# Designing a minibinder against barstar

The target is a Eubacteriales protein annotated as barstar, the inhibitor of the ribonuclease barnase.

Target sequence: MHRKLIEKNYIYICKYFEWEEKIKEEIINNSNDVLVVEIECENCKDKQSLMVEIANKLNFPSYFSYNWDSLDECLNDLEWIEFSSLIIVLRDTEYLLANEIYNLGYFYDIISDSLIEWNEGRNCNDYKTLSKIYCVLSTVENLNLLEKELKKCDIQKYI

Starting binder, 67 residues in three helices: NLLSESELKDKLAPIFAKMRELFVQIDDGMSEEELEELARQIYEFYVELKEANGEEPMSYEEWVEQQ

Predicted starting complex, target first:
């Protein structure tokens, strides 16, 4: 059975059960150099709690300032993590920034830009050559809604 | 406590989905009045979410400033 994934900007979407029951195990069992980091979107309903969750799961250094600029900076650095391929999984995206939903575009812009910079080799150095980062977004039921949301976030509107 | 974490999650899921459905309707061609109406509708679901969790919602003005 073929999985439906959106491969633009290195962002992929799936249903929760596909990730938990199949995809994660296939990646771990068939790849030696893949690091999987899971972000619990249930802990990310607000901007500040999102910053805390990401910083904890990606081991951000103490100079992280818990704002969009500092997030962008740390995601493009990642010097403190050893990886050849990193998969950042946003689990249950229905909860992501639900209390501050107009901030969703800022977050996806930062993630998408960082994924592009890594996969086009602009963040690599002597110790982290050819490093790749991918993002997986999971949803319980509504892939179509998640897909529409991602398309919307290419063109941001705010109040 | 009247609800388990699972039962509360099941009650909140439709609220999250409705908020996201409204958010995806926002469009470049909308007037300020249309945008305000959508924002007010999203805010009402935010209030519903906070009250379902036993939490105090921000005022509309404060909520807008957080966006």

The target's site spans Glu42 and Lys45, a stretch of helix and loop from Asp92 to Leu104, and a segment from Val140 to Cys153. All structures and outcomes here are computed predictions, not laboratory measurements.

Each trial is compared with the baseline, the best design so far. Edited residues are always the binder's, and the residues they contact are the target's.

## The binder's C-terminal end and other helix positions

Trial 1 makes A17G and W63L. Ala17 grazes Leu145, while Trp63 lies against Tyr102 and hydrogen-bonds to the Asn99 backbone. Do these edits tend to improve or spoil predicted binding?

They spoil it badly, and no reliable pose emerges. Leucine lacks the indole's broad face and NH donor, and glycine may loosen helix 1, so either could be responsible.

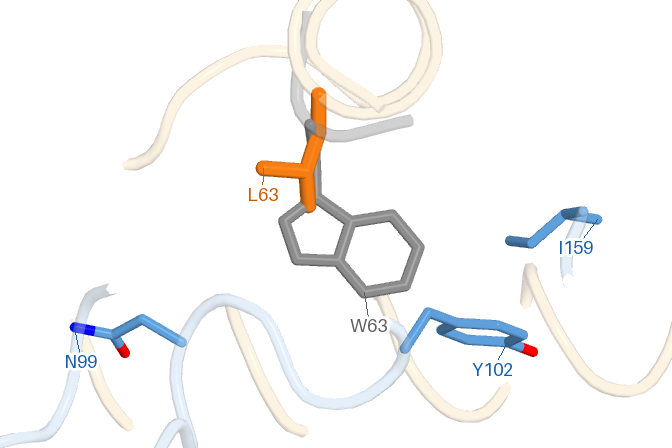
W63L is overlaid on the baseline pose near Asn99 and Tyr102, with the old side chain gray, the new one orange and target residues blue. Only one of the repeated predictions is pictured each time, with dashes for its possible hydrogen bonds; the description keeps to bonds found in a majority of the models.

Trial 2 makes D28N and Q67R. Asp28 brushes Ile155. Gln67 rests on Glu100 and Tyr102 and hydrogen-bonds to the Ile101 and Tyr102 backbone. If you were choosing a design to order, would you expect this one to bind better or worse?

Much worse, by prediction, with no trustworthy placement. Arginine may fit poorly where glutamine's neutral amide meets the backbone, though D28N cannot be excluded.

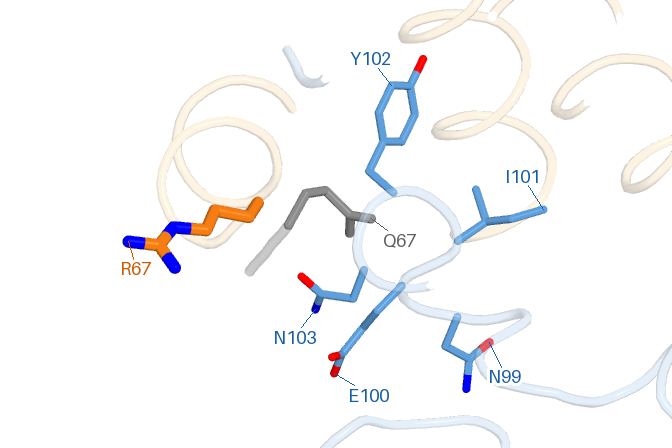
Q67R is overlaid on the baseline pose beside target residues Asn99 to Asn103.

Trial 3 makes V24L and W63F. Val24 sits against Leu145, Lys148 and Glu149, and Trp63 still meets Asn99 and Tyr102. Is predicted binding increased, decreased or unchanged?

Decreased, and the pose is uncertain. Phenylalanine keeps a ring but cannot donate a hydrogen bond, while leucine may crowd valine's niche.

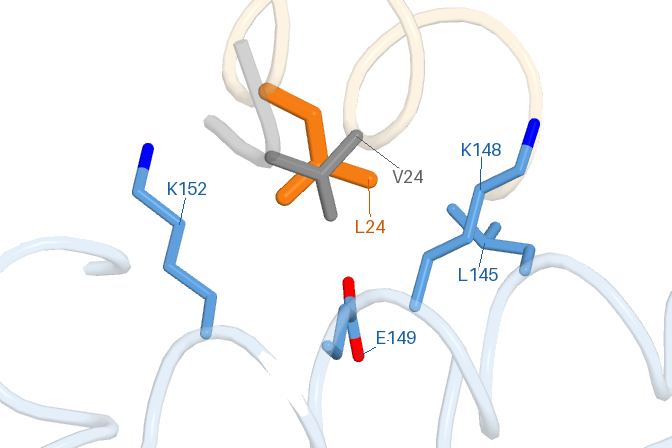
V24L is shown with Leu145, Lys148, Glu149 and Lys152.

Trial 4 makes L38N and Y46F in helix 2. Leu38 has no lasting target contact, and Tyr46 leans on Asn99. Is this a favourable change for modelled binding?

No, it is strongly unfavourable, and the binder finds no dependable position. Contacts do not explain this well. Asparagine might destabilize the binder's fold, or the tyrosine hydroxyl may matter.

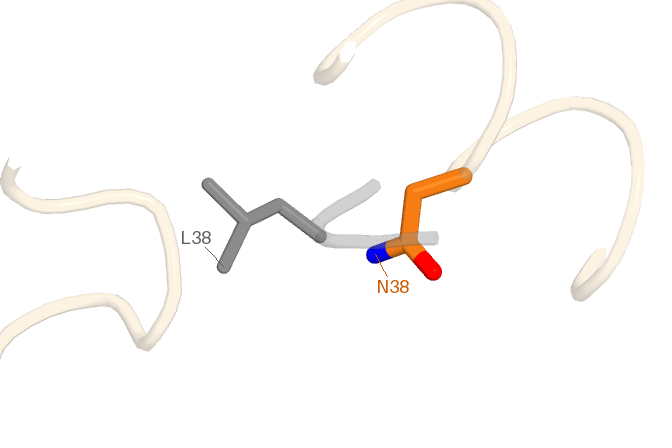
L38N is overlaid on the baseline pose, with no target residue close enough to draw.

## Helix 1 and the loop that follows

Trial 5 makes A13I and A17N. Ala13 has no consistent partner, and Ala17 only skims Leu145. True or false: this variant is predicted to bind less tightly than the baseline?

False; it is predicted to bind far more tightly, and both edits enter the baseline. Ile13 reaches Glu94, Val140 and Glu141, and Asn17 settles against Leu145. The larger side chains probably fill space that alanine leaves empty, although their shares cannot be separated.

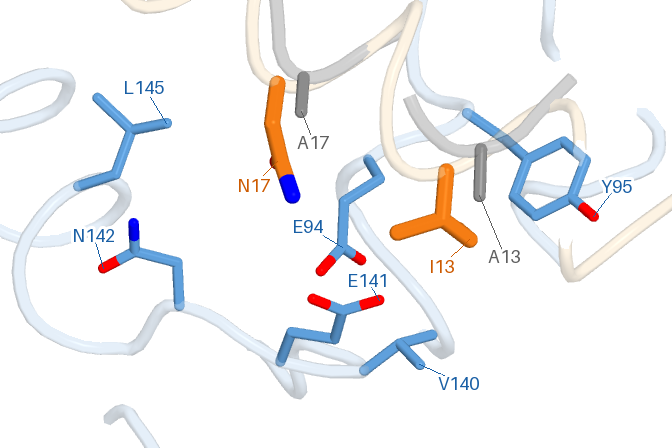
A13I and A17N are shown with Glu94, Tyr95, Val140, Glu141 and Leu145.

Trial 6 makes R20Y and V24D. Arg20 forms a salt bridge with Glu149 and lies along Glu94, Ile101 and Leu145. Val24 touches Leu145, Lys148, Glu149 and Lys152. Does the pair help or harm predicted binding?

It harms it severely, leaving no credible pose. Tyrosine cannot make the salt bridge, and aspartate would put a negative charge beside Leu145 and Glu149. Both are plausible causes.

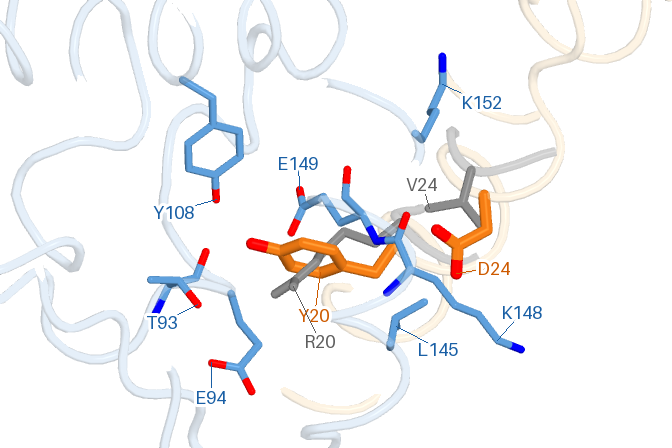
R20Y and V24D are overlaid on the baseline pose near Glu94, Leu145, Lys148, Glu149 and Lys152.

Trial 7 makes I26Q and K50R. Ile26 rests against Tyr102, and Lys50 makes glancing contact with Asn99. Before ordering this variant, should you expect better or worse binding?

The prediction is far worse, without a settled pose. Polar glutamine may cover the tyrosine ring poorly, but the bulkier arginine could also contribute.

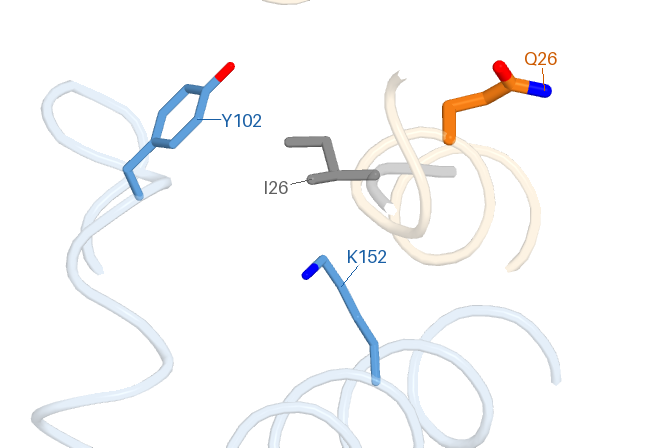
I26Q is overlaid on the baseline pose beside Tyr102 and Lys152.

Trial 8 makes R20M and I26V. Arg20 pairs with Glu149 amid Glu94, Ile101 and Leu145, and Ile26 touches Tyr102. Would you classify computed binding as increased, decreased or unchanged?

Greatly decreased, with no reliable arrangement. Methionine is long and flexible but uncharged, and valine shortens the reach toward Tyr102. Together with trial 6, this suggests that arginine's charged tip matters, though neither trial isolates it.

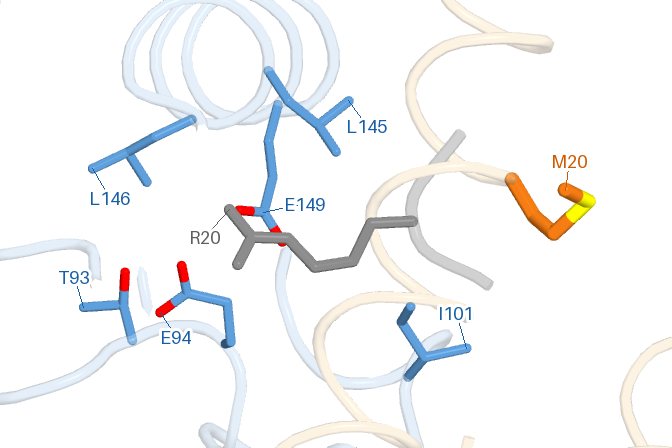
R20M is overlaid on the baseline pose among Thr93, Glu94, Ile101, Leu145 and Glu149.

## Helix 2 and the edges of the site

Trial 9 makes K9R and L49F. Lys9 forms salt bridges with Glu42 and Asp92 and lies on Tyr95, while Leu49 just reaches Ala98. Could you say whether the change favours predicted binding?

Yes, it does, and both edits are carried forward. Arg9 keeps lysine's partners, and Phe49 spreads across Lys45, Ala98 and Asn99. The binder's Ile13 also gains Tyr95, and its Lys50 hydrogen-bonds to Asn99. The ring probably adds useful surface and arginine may span the acids more easily, but neither is tested alone.

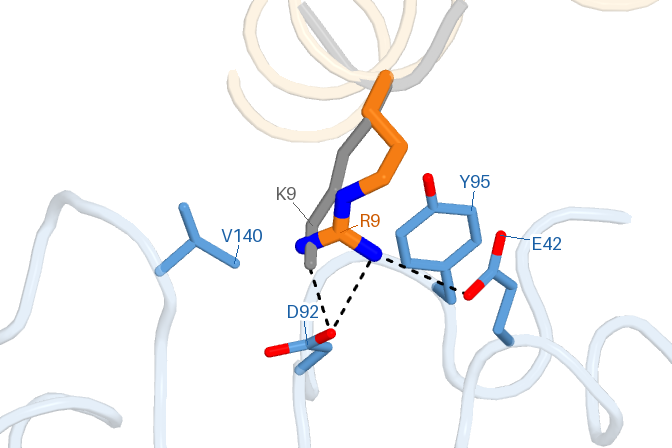
K9R is shown with Glu42, Asp92, Tyr95 and Val140.

Trial 10 makes V24I and I42E. Val24 nestles among Leu145, Lys148, Glu149 and Lys152, and the binder's Ile42 contacts Tyr102. True or false: modelled binding is weaker than the baseline's?

True, it is much weaker, and the pose cannot be trusted. Burying glutamate against Tyr102 is likely costly, and even isoleucine's extra carbon may crowd position 24.

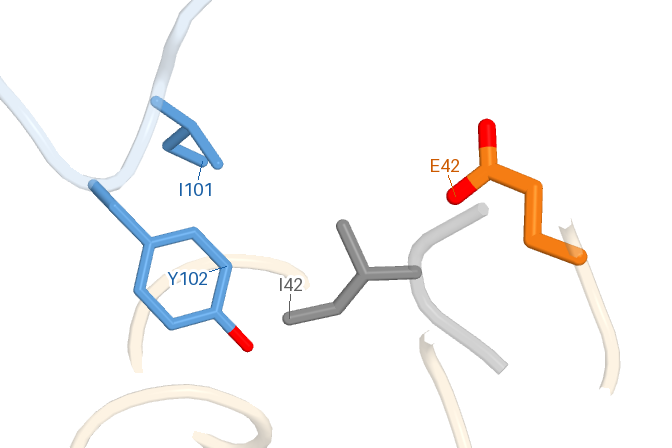
I42E is overlaid on the baseline pose next to Ile101 and Tyr102.

Trial 11 makes R9K and I26F. Arg9 bridges Glu42 and Asp92 beside Tyr95, and Ile26 touches Tyr102 and Lys152. Do these edits improve or spoil predicted binding?

They spoil it. Lys9 keeps Asp92 and Tyr95 but loses Glu42, although it reaches that acid in earlier designs. Phe26 stays on Tyr102 and makes a backbone hydrogen bond to Lys152, while the binder's Ile42 loses Tyr102. The bulky ring may displace that neighbour.

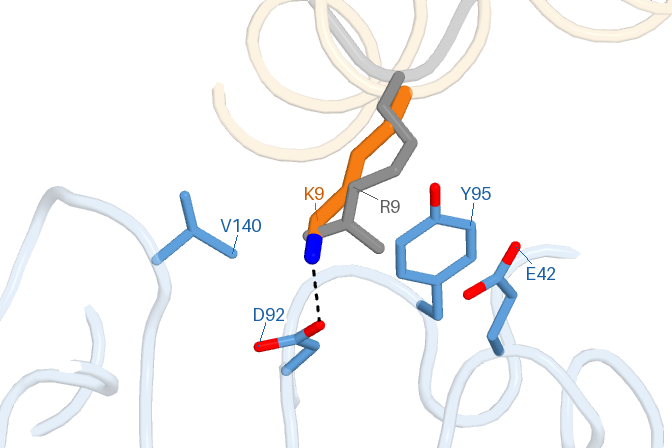
R9K is shown with Glu42, Asp92, Tyr95 and Val140.

Trial 12 makes I13V and Q67L. Ile13 contacts Glu94, Tyr95, Val140 and Glu141. Gln67 rests on Glu100 and Tyr102 and hydrogen-bonds to the backbone of Asn99, Ile101 and Tyr102. As a candidate to order, is this expected to bind better or worse?

Far worse, the prediction says. Val13 retains isoleucine's partners, but Leu67 loses the hydrogen bonds and touches only Tyr102. The binder's Ile26 and Ile42 also slip off that ring, despite some new contacts elsewhere. Losing the amide is the likelier cause, though it is not isolated.

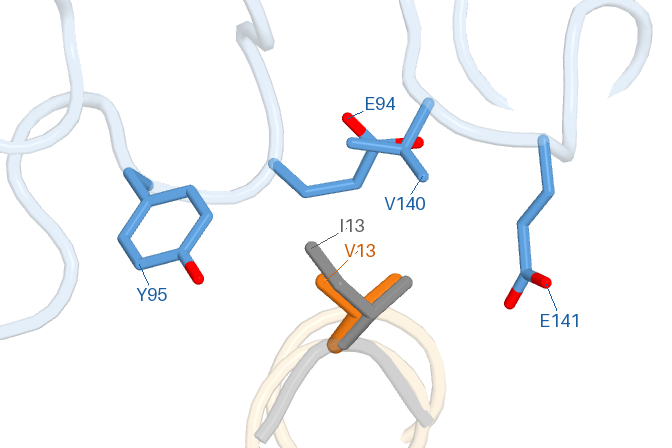
I13V is shown with Glu94, Tyr95, Val140 and Glu141.

## The surface around Tyr95 and Asn99

Trial 13 makes F16N and F23L. Phe16 covers Glu94, Tyr95 and Ala98, and Phe23 sits among Ile101, Leu104, Lys152 and Cys153. Does computed binding rise, fall or hold steady?

It falls. Asn16 hydrogen-bonds to the Glu94 backbone but leaves Tyr95 and Ala98, and Leu23 reaches only Ile101 and Tyr102. The binder's Phe49, Lys50 and Gln67 lose their links to Asn99. New polar contacts apparently cannot repay the lost aromatic surface.

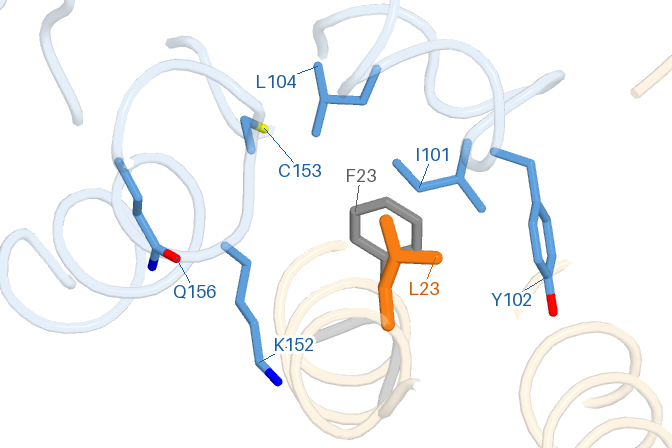
F23L is shown with Ile101, Tyr102, Leu104, Lys152 and Cys153.

Trial 14 makes R9K and I13A. Arg9 engages Glu42, Asp92 and Tyr95, and Ile13 lies between Glu94, Tyr95, Val140 and Glu141. Is this favourable for predicted binding?

No, it is very unfavourable. Ala13 holds no steady contact. Lys9 keeps only its bridge to Asp92 and sits near the target's like-charged Arg91, while the binder's Glu5 approaches the target's Glu42. The emptied space at position 13 probably adds to this poorer charge pairing.

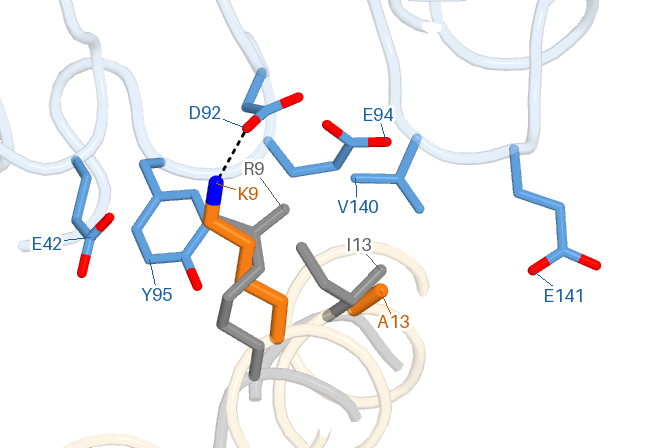
R9K and I13A are shown with Glu42, Asp92, Glu94, Tyr95, Val140 and Glu141.

Trial 15 makes I13A and F16K. Ile13 and Phe16 both touch Glu94 and Tyr95, with the former extending to Val140 and Glu141 and the latter to Ala98. True or false: the variant is predicted to bind less tightly?

True, by a wide margin. Ala13 again loses contact. Lys16 lies along Glu94 and Tyr95 without forming a salt bridge, and it misses Ala98. Several links to Asn99 also go. This patch appears to need nonpolar bulk despite its acidic residues.

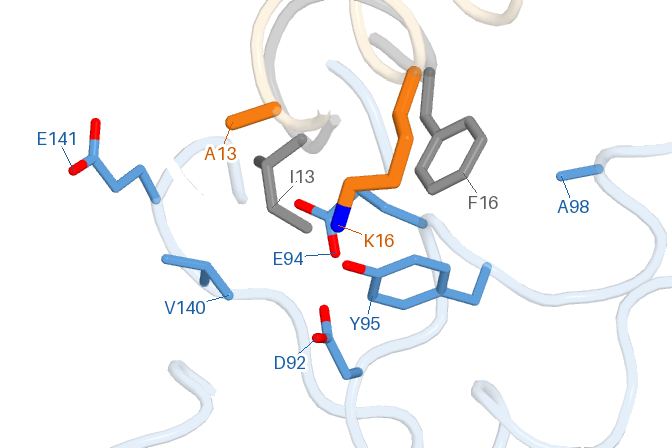
F16K and I13A are shown with Glu94, Tyr95, Ala98, Val140 and Glu141.

Trial 16 makes L12W and K50N. Leu12 brushes Tyr95, and Lys50 hydrogen-bonds to Asn99. Do the edits tend to improve or spoil modelled binding?

They seem to do neither, so the baseline stays. Trp12 still only grazes Tyr95, and Asn50 preserves the hydrogen bond. Elsewhere, the binder's Asn17 gains a hydrogen bond to Glu141, while its Phe49 loses Ala98 and Asn99. The edited positions may be tolerant, or the effects may cancel.

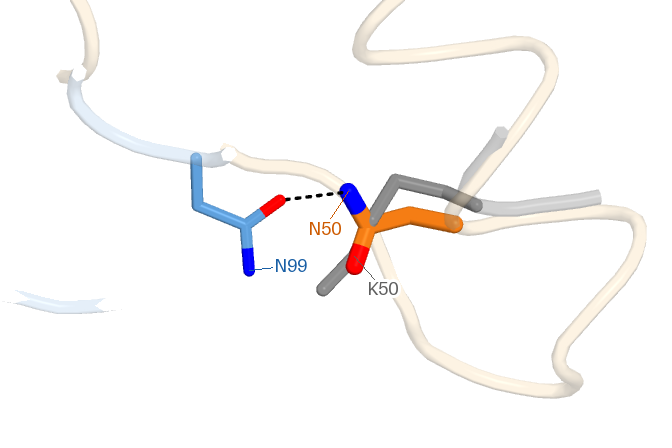
K50N is shown beside Asn99.

## What this target wants from a binder

The best design comes from trial 9 and carries K9R, A13I, A17N and L49F. It is predicted to bind far better than the start, with a confidently modelled interface.

Final sequence: NLLSESELRDKLIPIFNKMRELFVQIDDGMSEEELEELARQIYEFYVEFKEANGEEPMSYEEWVEQQ

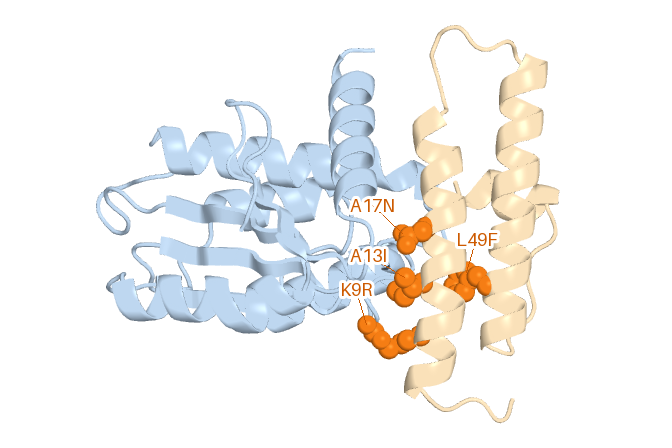
The final complex shows the target in pale blue, the binder in pale orange and side chains that differ from the start as orange spheres.

Because edits come in pairs, each positional preference is an inference. The predictions favor a helix 1 with charged anchors: Arg9 for the target's Glu42 and Asp92, and Arg20 for Glu149 and the backbone of Thr93, Glu94 and Leu96. Around these they favor close packing, with Ile13 reaching Val140, Phe16 covering Tyr95, Asn17 and compact Val24 against Leu145, and Phe23 by Ile101 and Leu104.

The target's Tyr102 appears best served by the binder's nonpolar Ile26, Ile42 and Trp63, with the Gln67 amide bonding to the nearby backbone. The binder's Phe49 covers Lys45, Ala98 and Asn99, and position 50 can reach Asn99 with either lysine or asparagine.

The predictions argue against shrinking position 13, removing the binder's interface rings, replacing Arg20, Val24 or Gln67, or swapping the isoleucines around Tyr102 for polar residues. Even conservative swaps, and edits away from the interface, deserve caution.